# Side-chain replacements in a minibinder against acylphosphatase

The target was an acylphosphatase from Gammaproteobacteria.

Target sequence: MVRRREWRVCGRVQGVWFRGATRQQGRRLGVSGVARNRVDGSVQVIAEGSDEALQKLAQWLQVGPEHARVDSVVDIDPPSGETLDDGFYVA

Starting binder: SEFLSLIEYGIRQIVENPDQEFEADDFAPDWTEEQFRILFDQMERAIRAARGRARAALERALREAREEQERQRRRRQ

Predicted complex (target, then binder):
């Protein structure tokens, strides 16, 4: 069953390849979605996939890539309703 | 240094994922002129060593980095 989830990732998460690393994880997990820098310094992640894949993605977002410092990952409920193309993208 | 490690990590991501879309602010948008000089030098070295799609991806990334430097210069003036 395909589900949609959204997170706001806060910390030192811009300028450290966070969005590219998130795309990599999304593709490995078979998750469609987007990672987007926001003006407040956070990264918005919207994803669609199985419950298991989304749970694994959420777990990875708590850590991020080597040079990131993730302070929090906040679930956004309900998730934004924007149309997602197949695959995982950086925006 | 942490800065050089970040550059090396970024170059590796580009080389390993040549079709990956990226944005200029993946490079830390508030870099100094010296940091940009180091970045350009490292990317140019990587381009000389690369072939095919990886080389093309590095060339695109270098253009984006130069454009970001210009945007930052305009913002500071």
């Amino acid at each position: 069953m395909v589900r949609r989830r959204e997170w706001r990732v806060c910390g030192r998460v811009q300028g450290v390849w966070f969005r590219g690393a998130t795309r990599q994880q999304g593709r490995r997990l078979g998750v469609s979605g987007v990672a987007r820098n926001r003006v407040d310094g956070s990264v918005q992640v919207i994803a669609e996939g199985s419950d298991e894949a989304l749970q694994k993605l959420a777990q990875w977002l708590q850590v991020g890539p080597e040079h990131a410092r993730v302070d929090s990952v906040v679930d956004i409920d309900p998730p934004s309703g924007e149309t997602l193309d197949d695959g995982f993208y950086v925006a | 240094s942490e800065f050089l490690s970040l550059i090396e990590y970024g170059i590796r991501q580009i080389v390993e994922n040549p079709d990956q879309e990226f944005e200029a602010d993946d490079f830390a948008p508030d870099w100094t002129e010296e940091q940009f000089r180091i970045l350009f030098d490292q990317m140019e070295r990587a381009i000389r060593a690369a072939r095919g799609r990886a080389r093309a991806a590095l060339e695109r990334a270098l253009r984006e980095a130069r454009e970001e430097q210009e945007r930052q210069r305009r913002r500071r003036q």

All structures and changes in binding were computed, not measured.

(1) The first candidate combined Y9L and D19Y. Y9, in the binder's first helix, had rested against target W17 and P65, while loop residue D19 had made no lasting contact. The swap was predicted to leave a weaker binder and was dropped. The complex could not be modelled reliably. Losing the ring may have mattered, but the two replacements were not separated.

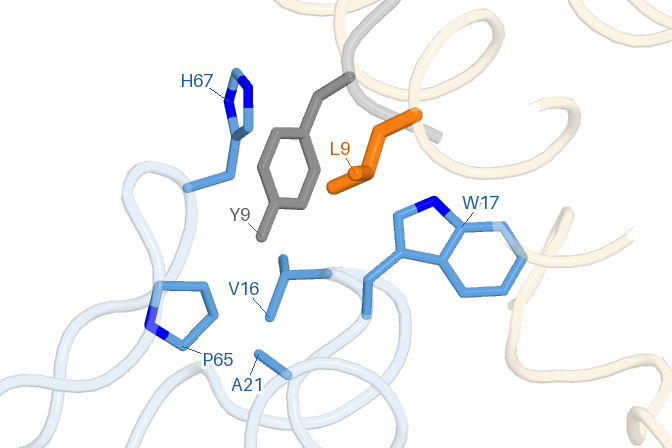
Y9L near target W17 and P65, with the old side chain gray, the new one orange and target residues blue. Here and below, any dashes link polar atoms that lie close in one sampled model; some don't hold up in repeat predictions, and the text doesn't count them.

(2) F27I replaced a binder loop residue that lay against target W17. The variant showed essentially unchanged predicted binding and was not kept. I27 made no persistent contact, suggesting that the ring had contributed little here.

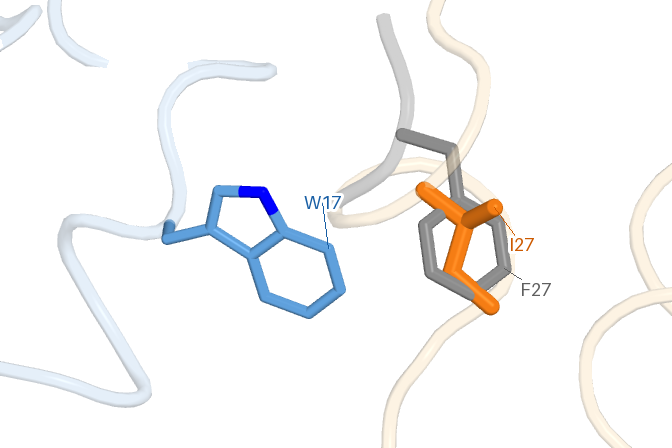
F27I beside target W17.

(3) Y9F removed the hydroxyl from the binder ring touching target W17 and P65. No appreciable effect on affinity was expected, and Y9 stayed. F9 kept both contacts and added target H67, so the hydroxyl appeared dispensable.

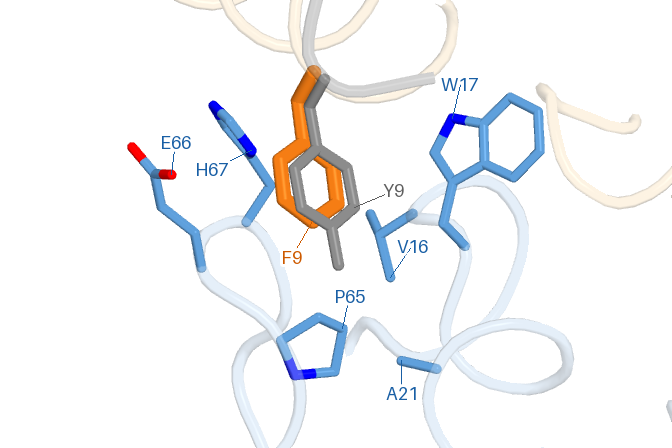
Y9F with target W17, P65 and H67.

(4) L6F was paired with E21K. Binder L6, in the first helix, had sat against target V16 and H67, and loop residue E21 had grazed target R23 and V90. The pair gave a computed loss in affinity and was discarded. No dependable binding geometry emerged. Either crowding by the ring or a positive charge near target R23 could have been responsible.

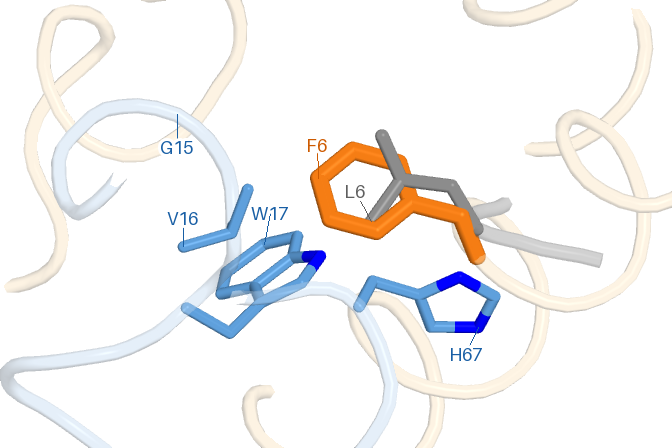
L6F with target V16 and H67.

(5) I14W and D26N altered two binder residues touching target W17, one in the first helix and one in the loop. D26 had also formed a salt bridge with target R19. The binder ended up weaker in the prediction and was set aside. Its placement was uncertain, perhaps because of the added bulk, the lost charge or both.

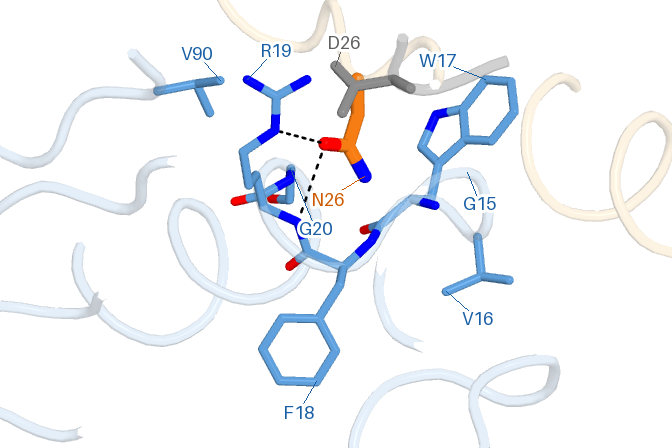
D26N with target W17 and R19.

(6) L6G and Q20K were evaluated together. Binder L6 had contacted target V16 and H67, and loop residue Q20 had leaned on target R23. The result was a far looser predicted binder than the running best and was rejected. No trustworthy complex was obtained. Glycine removes a hydrophobic side chain and destabilizes helices, and lysine might repel the arginine, but neither effect was isolated.

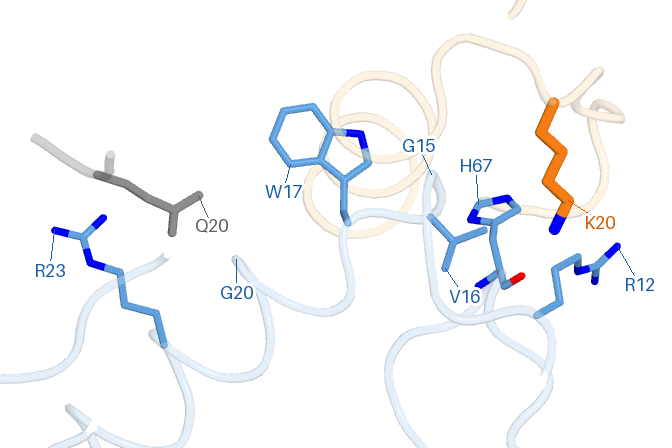
Q20K near target R23, with the variant laid onto the earlier design's pose.

(7) Q42E changed a residue in the binder's second helix that had no regular target contact. The swap was predicted to leave an about equally good binder and was not adopted. E42 also stayed clear of the target. New contacts from binder S5 to target H67 and binder L6 to target W17 brought no evident benefit.

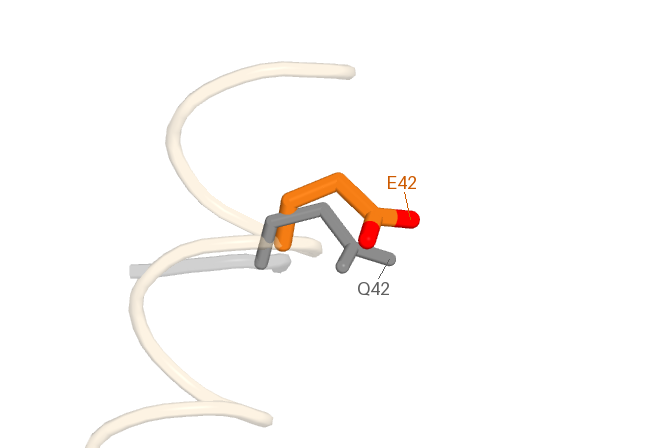
Q42E, with no target residue close enough to be drawn.

(8) F22Y and D25E modified the binder loop, where F22 had touched target W17 and D25 had paired with target R19. The variant showed much the same modelled binding and was not retained. Both interactions survived, and E25 added a hydrogen bond to target N37. Preserving the ring and the charge probably explained the tolerance.

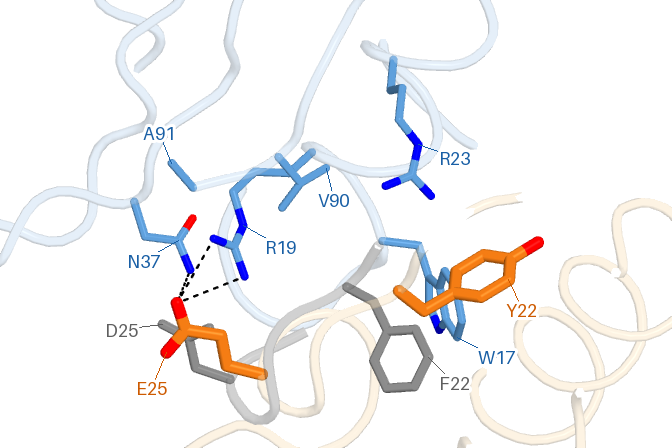
D25E and F22Y with target W17, R19 and N37.

(9) E23F replaced a binder loop residue that only brushed target R19 and V90. The expected effect on affinity was negligible, and E23 remained. F23 settled against target V90, and binder D26 and P29 gained contacts with target W17 and G15, respectively. These additions did not account for the flat result.

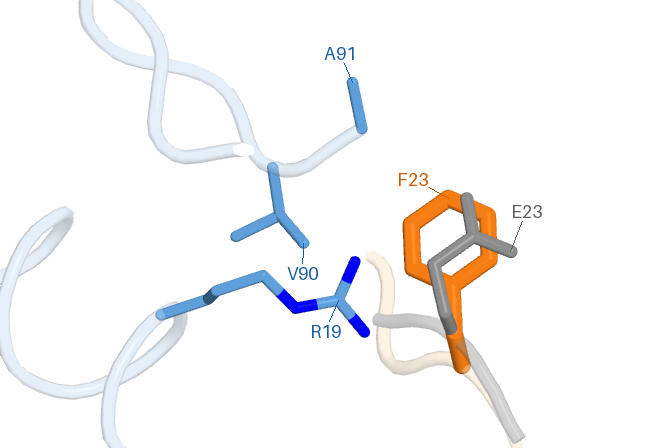
E23F with target R19 and V90.

(10) L6H changed only the binder leucine that met target V16 and H67. It gave a predicted loss in affinity and was dropped. The binder could no longer be placed with confidence. A polar ring probably suited this patch less well than leucine, consistent with the losses in both pairs that had replaced L6.

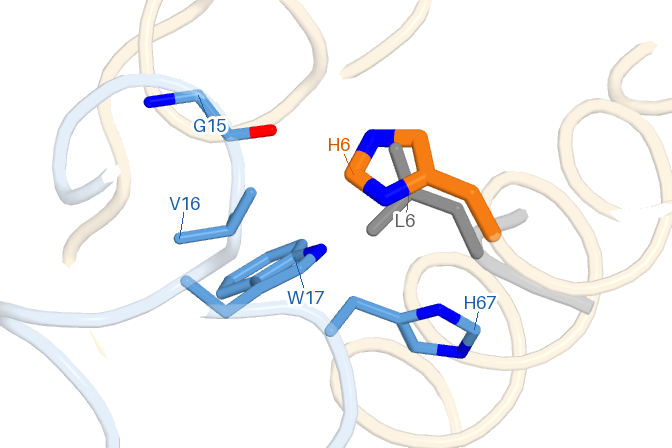
L6H with target V16 and H67.

(11) Q20D put an acid in place of the binder glutamine lying against target R23. The binder ended up matching the running best in the computation and was not carried forward. D20 kept that contact and formed a salt bridge with target R27. The cost of stripping water from the charges may have offset their attraction.

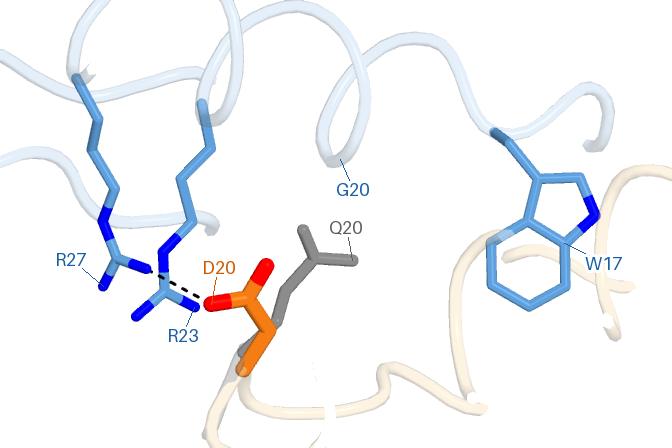
Q20D with target R23 and R27.

(12) E8R and G10V were evaluated in the binder's first helix. E8 had made no sustained contact, and G10 had scarcely reached target W17. The result was a tighter predicted binder and became the running best. V10 now rested against target W17, while R8 stayed off the target. Binder S5 and L6 gained hydrogen bonds to target H67, and binder R12 paired with target E66. Filling space beside the tryptophan was a plausible cause, although a contribution from R8 could not be excluded.

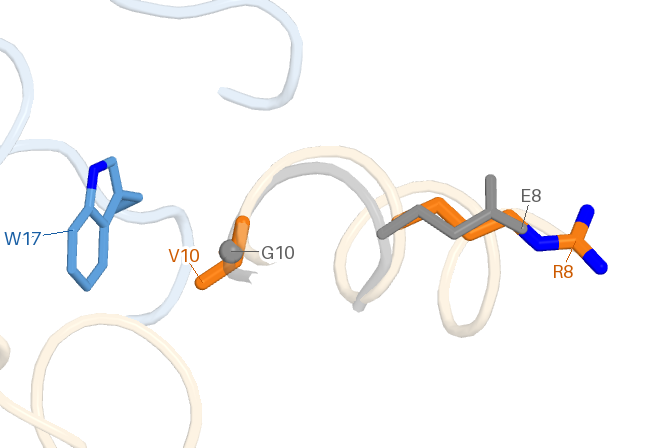
G10V and E8R with target W17.

(13) Q20E replaced the binder glutamine, which in the new running best hydrogen-bonded to target Q24. The swap was predicted to leave a weaker binder and was discarded. E20 only skimmed target R23, Q24 and R27. Binder E21 lost its salt bridge to target R23, and binder D26 lost its backbone bonds to target V16 and W17. Since aspartate had been tolerated earlier, a shifted loop seemed a likelier cause than charge alone.

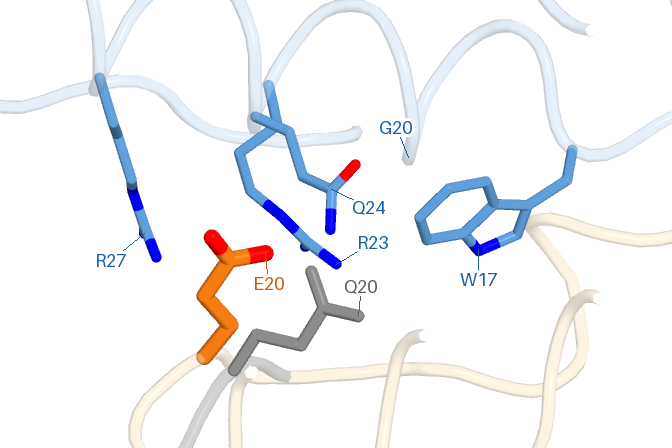
Q20E with target R23, Q24 and R27.

(14) E23P removed a binder glutamate that by then formed a salt bridge with target R23 and touched target V90. The variant showed reduced predicted binding and was not kept. P23 retained only the V90 contact. Binder E21 also lost its bridge to target R23, and binder S5 and L6 lost contacts with target H67. The missing charge, perhaps together with proline's rigidity, could have unsettled the interface.

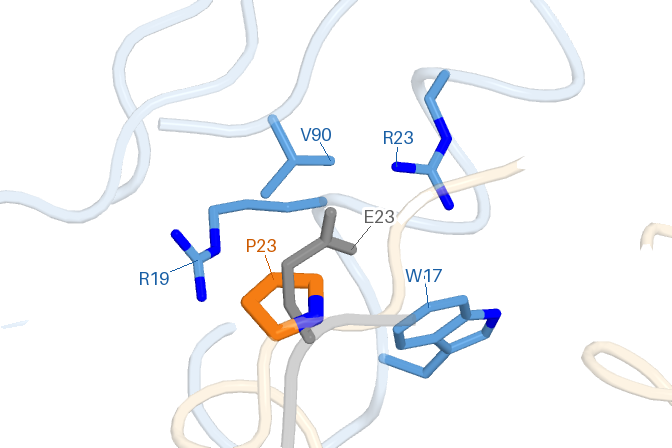
E23P with target R23 and V90.

(15) E23M replaced the same binder glutamate, the partner of target R23 and V90, with a flexible hydrophobic residue. The computed effect on affinity was detrimental, and E23 stayed. M23 touched target V90 and A91, but the salt bridges from this position and from binder E21 and R12 disappeared. The acid apparently mattered once it engaged target R23, which would explain why phenylalanine had been tolerated before.

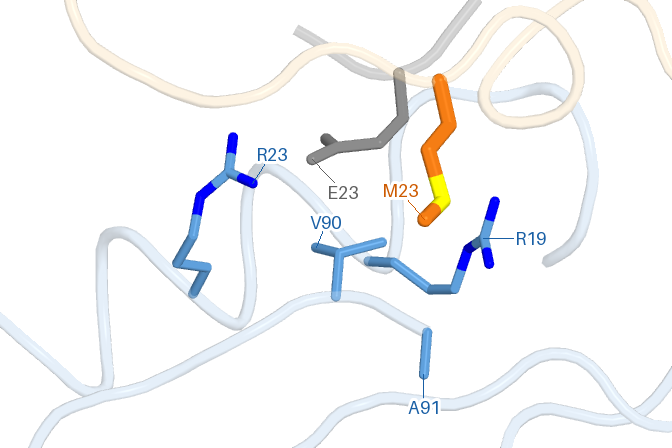
E23M with target R23, V90 and A91.

(16) F22M and D25S replaced the binder loop's ring against target W17 and an acid paired with target R19. The pair gave a large predicted loss in affinity and was rejected. M22 hardly reached the tryptophan. S25 hydrogen-bonded to target G15, R19 and N37 but could not form a salt bridge, and binder R12 and E21 each lost one. The contrast with candidate 8 suggested that the ring, the charge or both were needed.

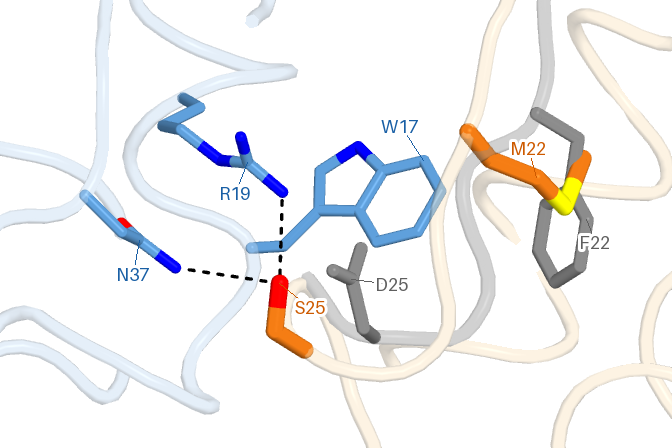
D25S and F22M with target W17, R19 and N37.

(17) F27I was introduced again, now into the binder carrying R8 and V10, where F27 still lay against target W17. The binder ended up stronger in the prediction and became the running best. Unlike in candidate 2, I27 held its contact with the tryptophan, and binder Q20 came to rest against target Q24. V10 may have changed the fit around target W17 in favor of the smaller, branched side chain.

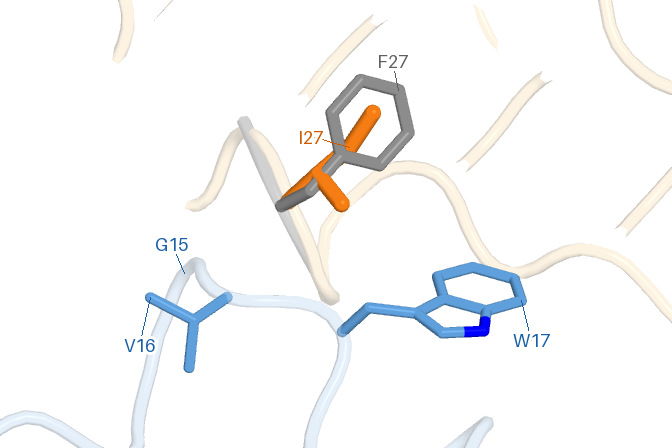
F27I with target G15, V16 and W17.

(18) P29V was evaluated at a binder loop proline resting on target G15. The result was a tighter predicted binder than the running best and was adopted. V29 made only glancing contact with target G15, while binder D25 gained a backbone hydrogen bond to target R19. Removing proline's constraint may have let the loop settle, though the contacts did not establish this.

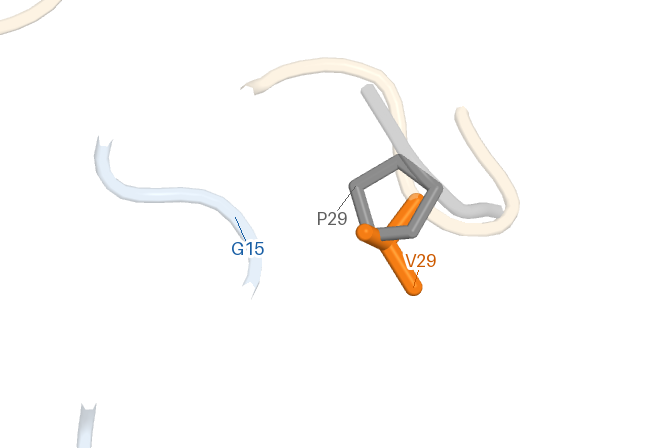
P29V beside target G15.

The best design carried E8R, G10V, F27I and P29V. It was predicted to bind far better than the starting binder, with a confidently modelled interface.

Final binder: SEFLSLIRYVIRQIVENPDQEFEADDIAVDWTEEQFRILFDQMERAIRAARGRARAALERALREAREEQERQRRRRQ

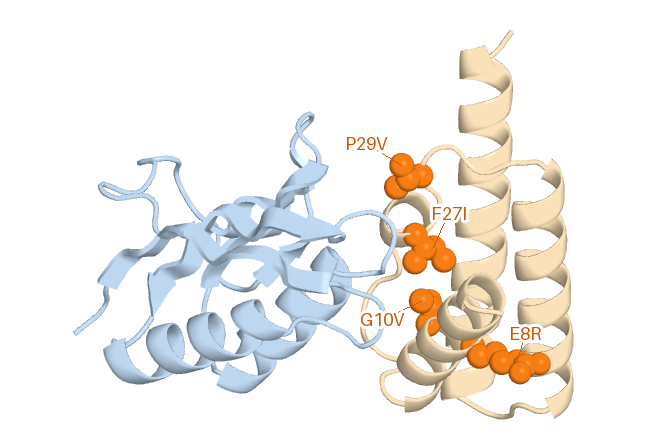
The final complex, with the target pale blue, the binder pale orange and side chains that differ from the start as orange spheres.

Overall, the predictions favored surrounding target W17 with an aromatic ring at binder position 9, valine at 10 and, in that setting, isoleucine at 27, supported by binder Q13 and D26. They favored leucine at binder position 6 against target V16 and H67, with binder S5 bonding to H67 and binder R12 pairing with target E66. In the binder loop, they favored acids at 21 and 23 facing target R23, acids at 25 and 26 facing target R19, and valine over proline at 29. Histidine at 6, glutamate at 20 and uncharged replacements of a salt-bridged E23 were disfavored, as was removing the ring at 22 together with the charge at 25. Extra contacts alone often brought no predicted gain, and the value of a replacement depended on the rest of the binder.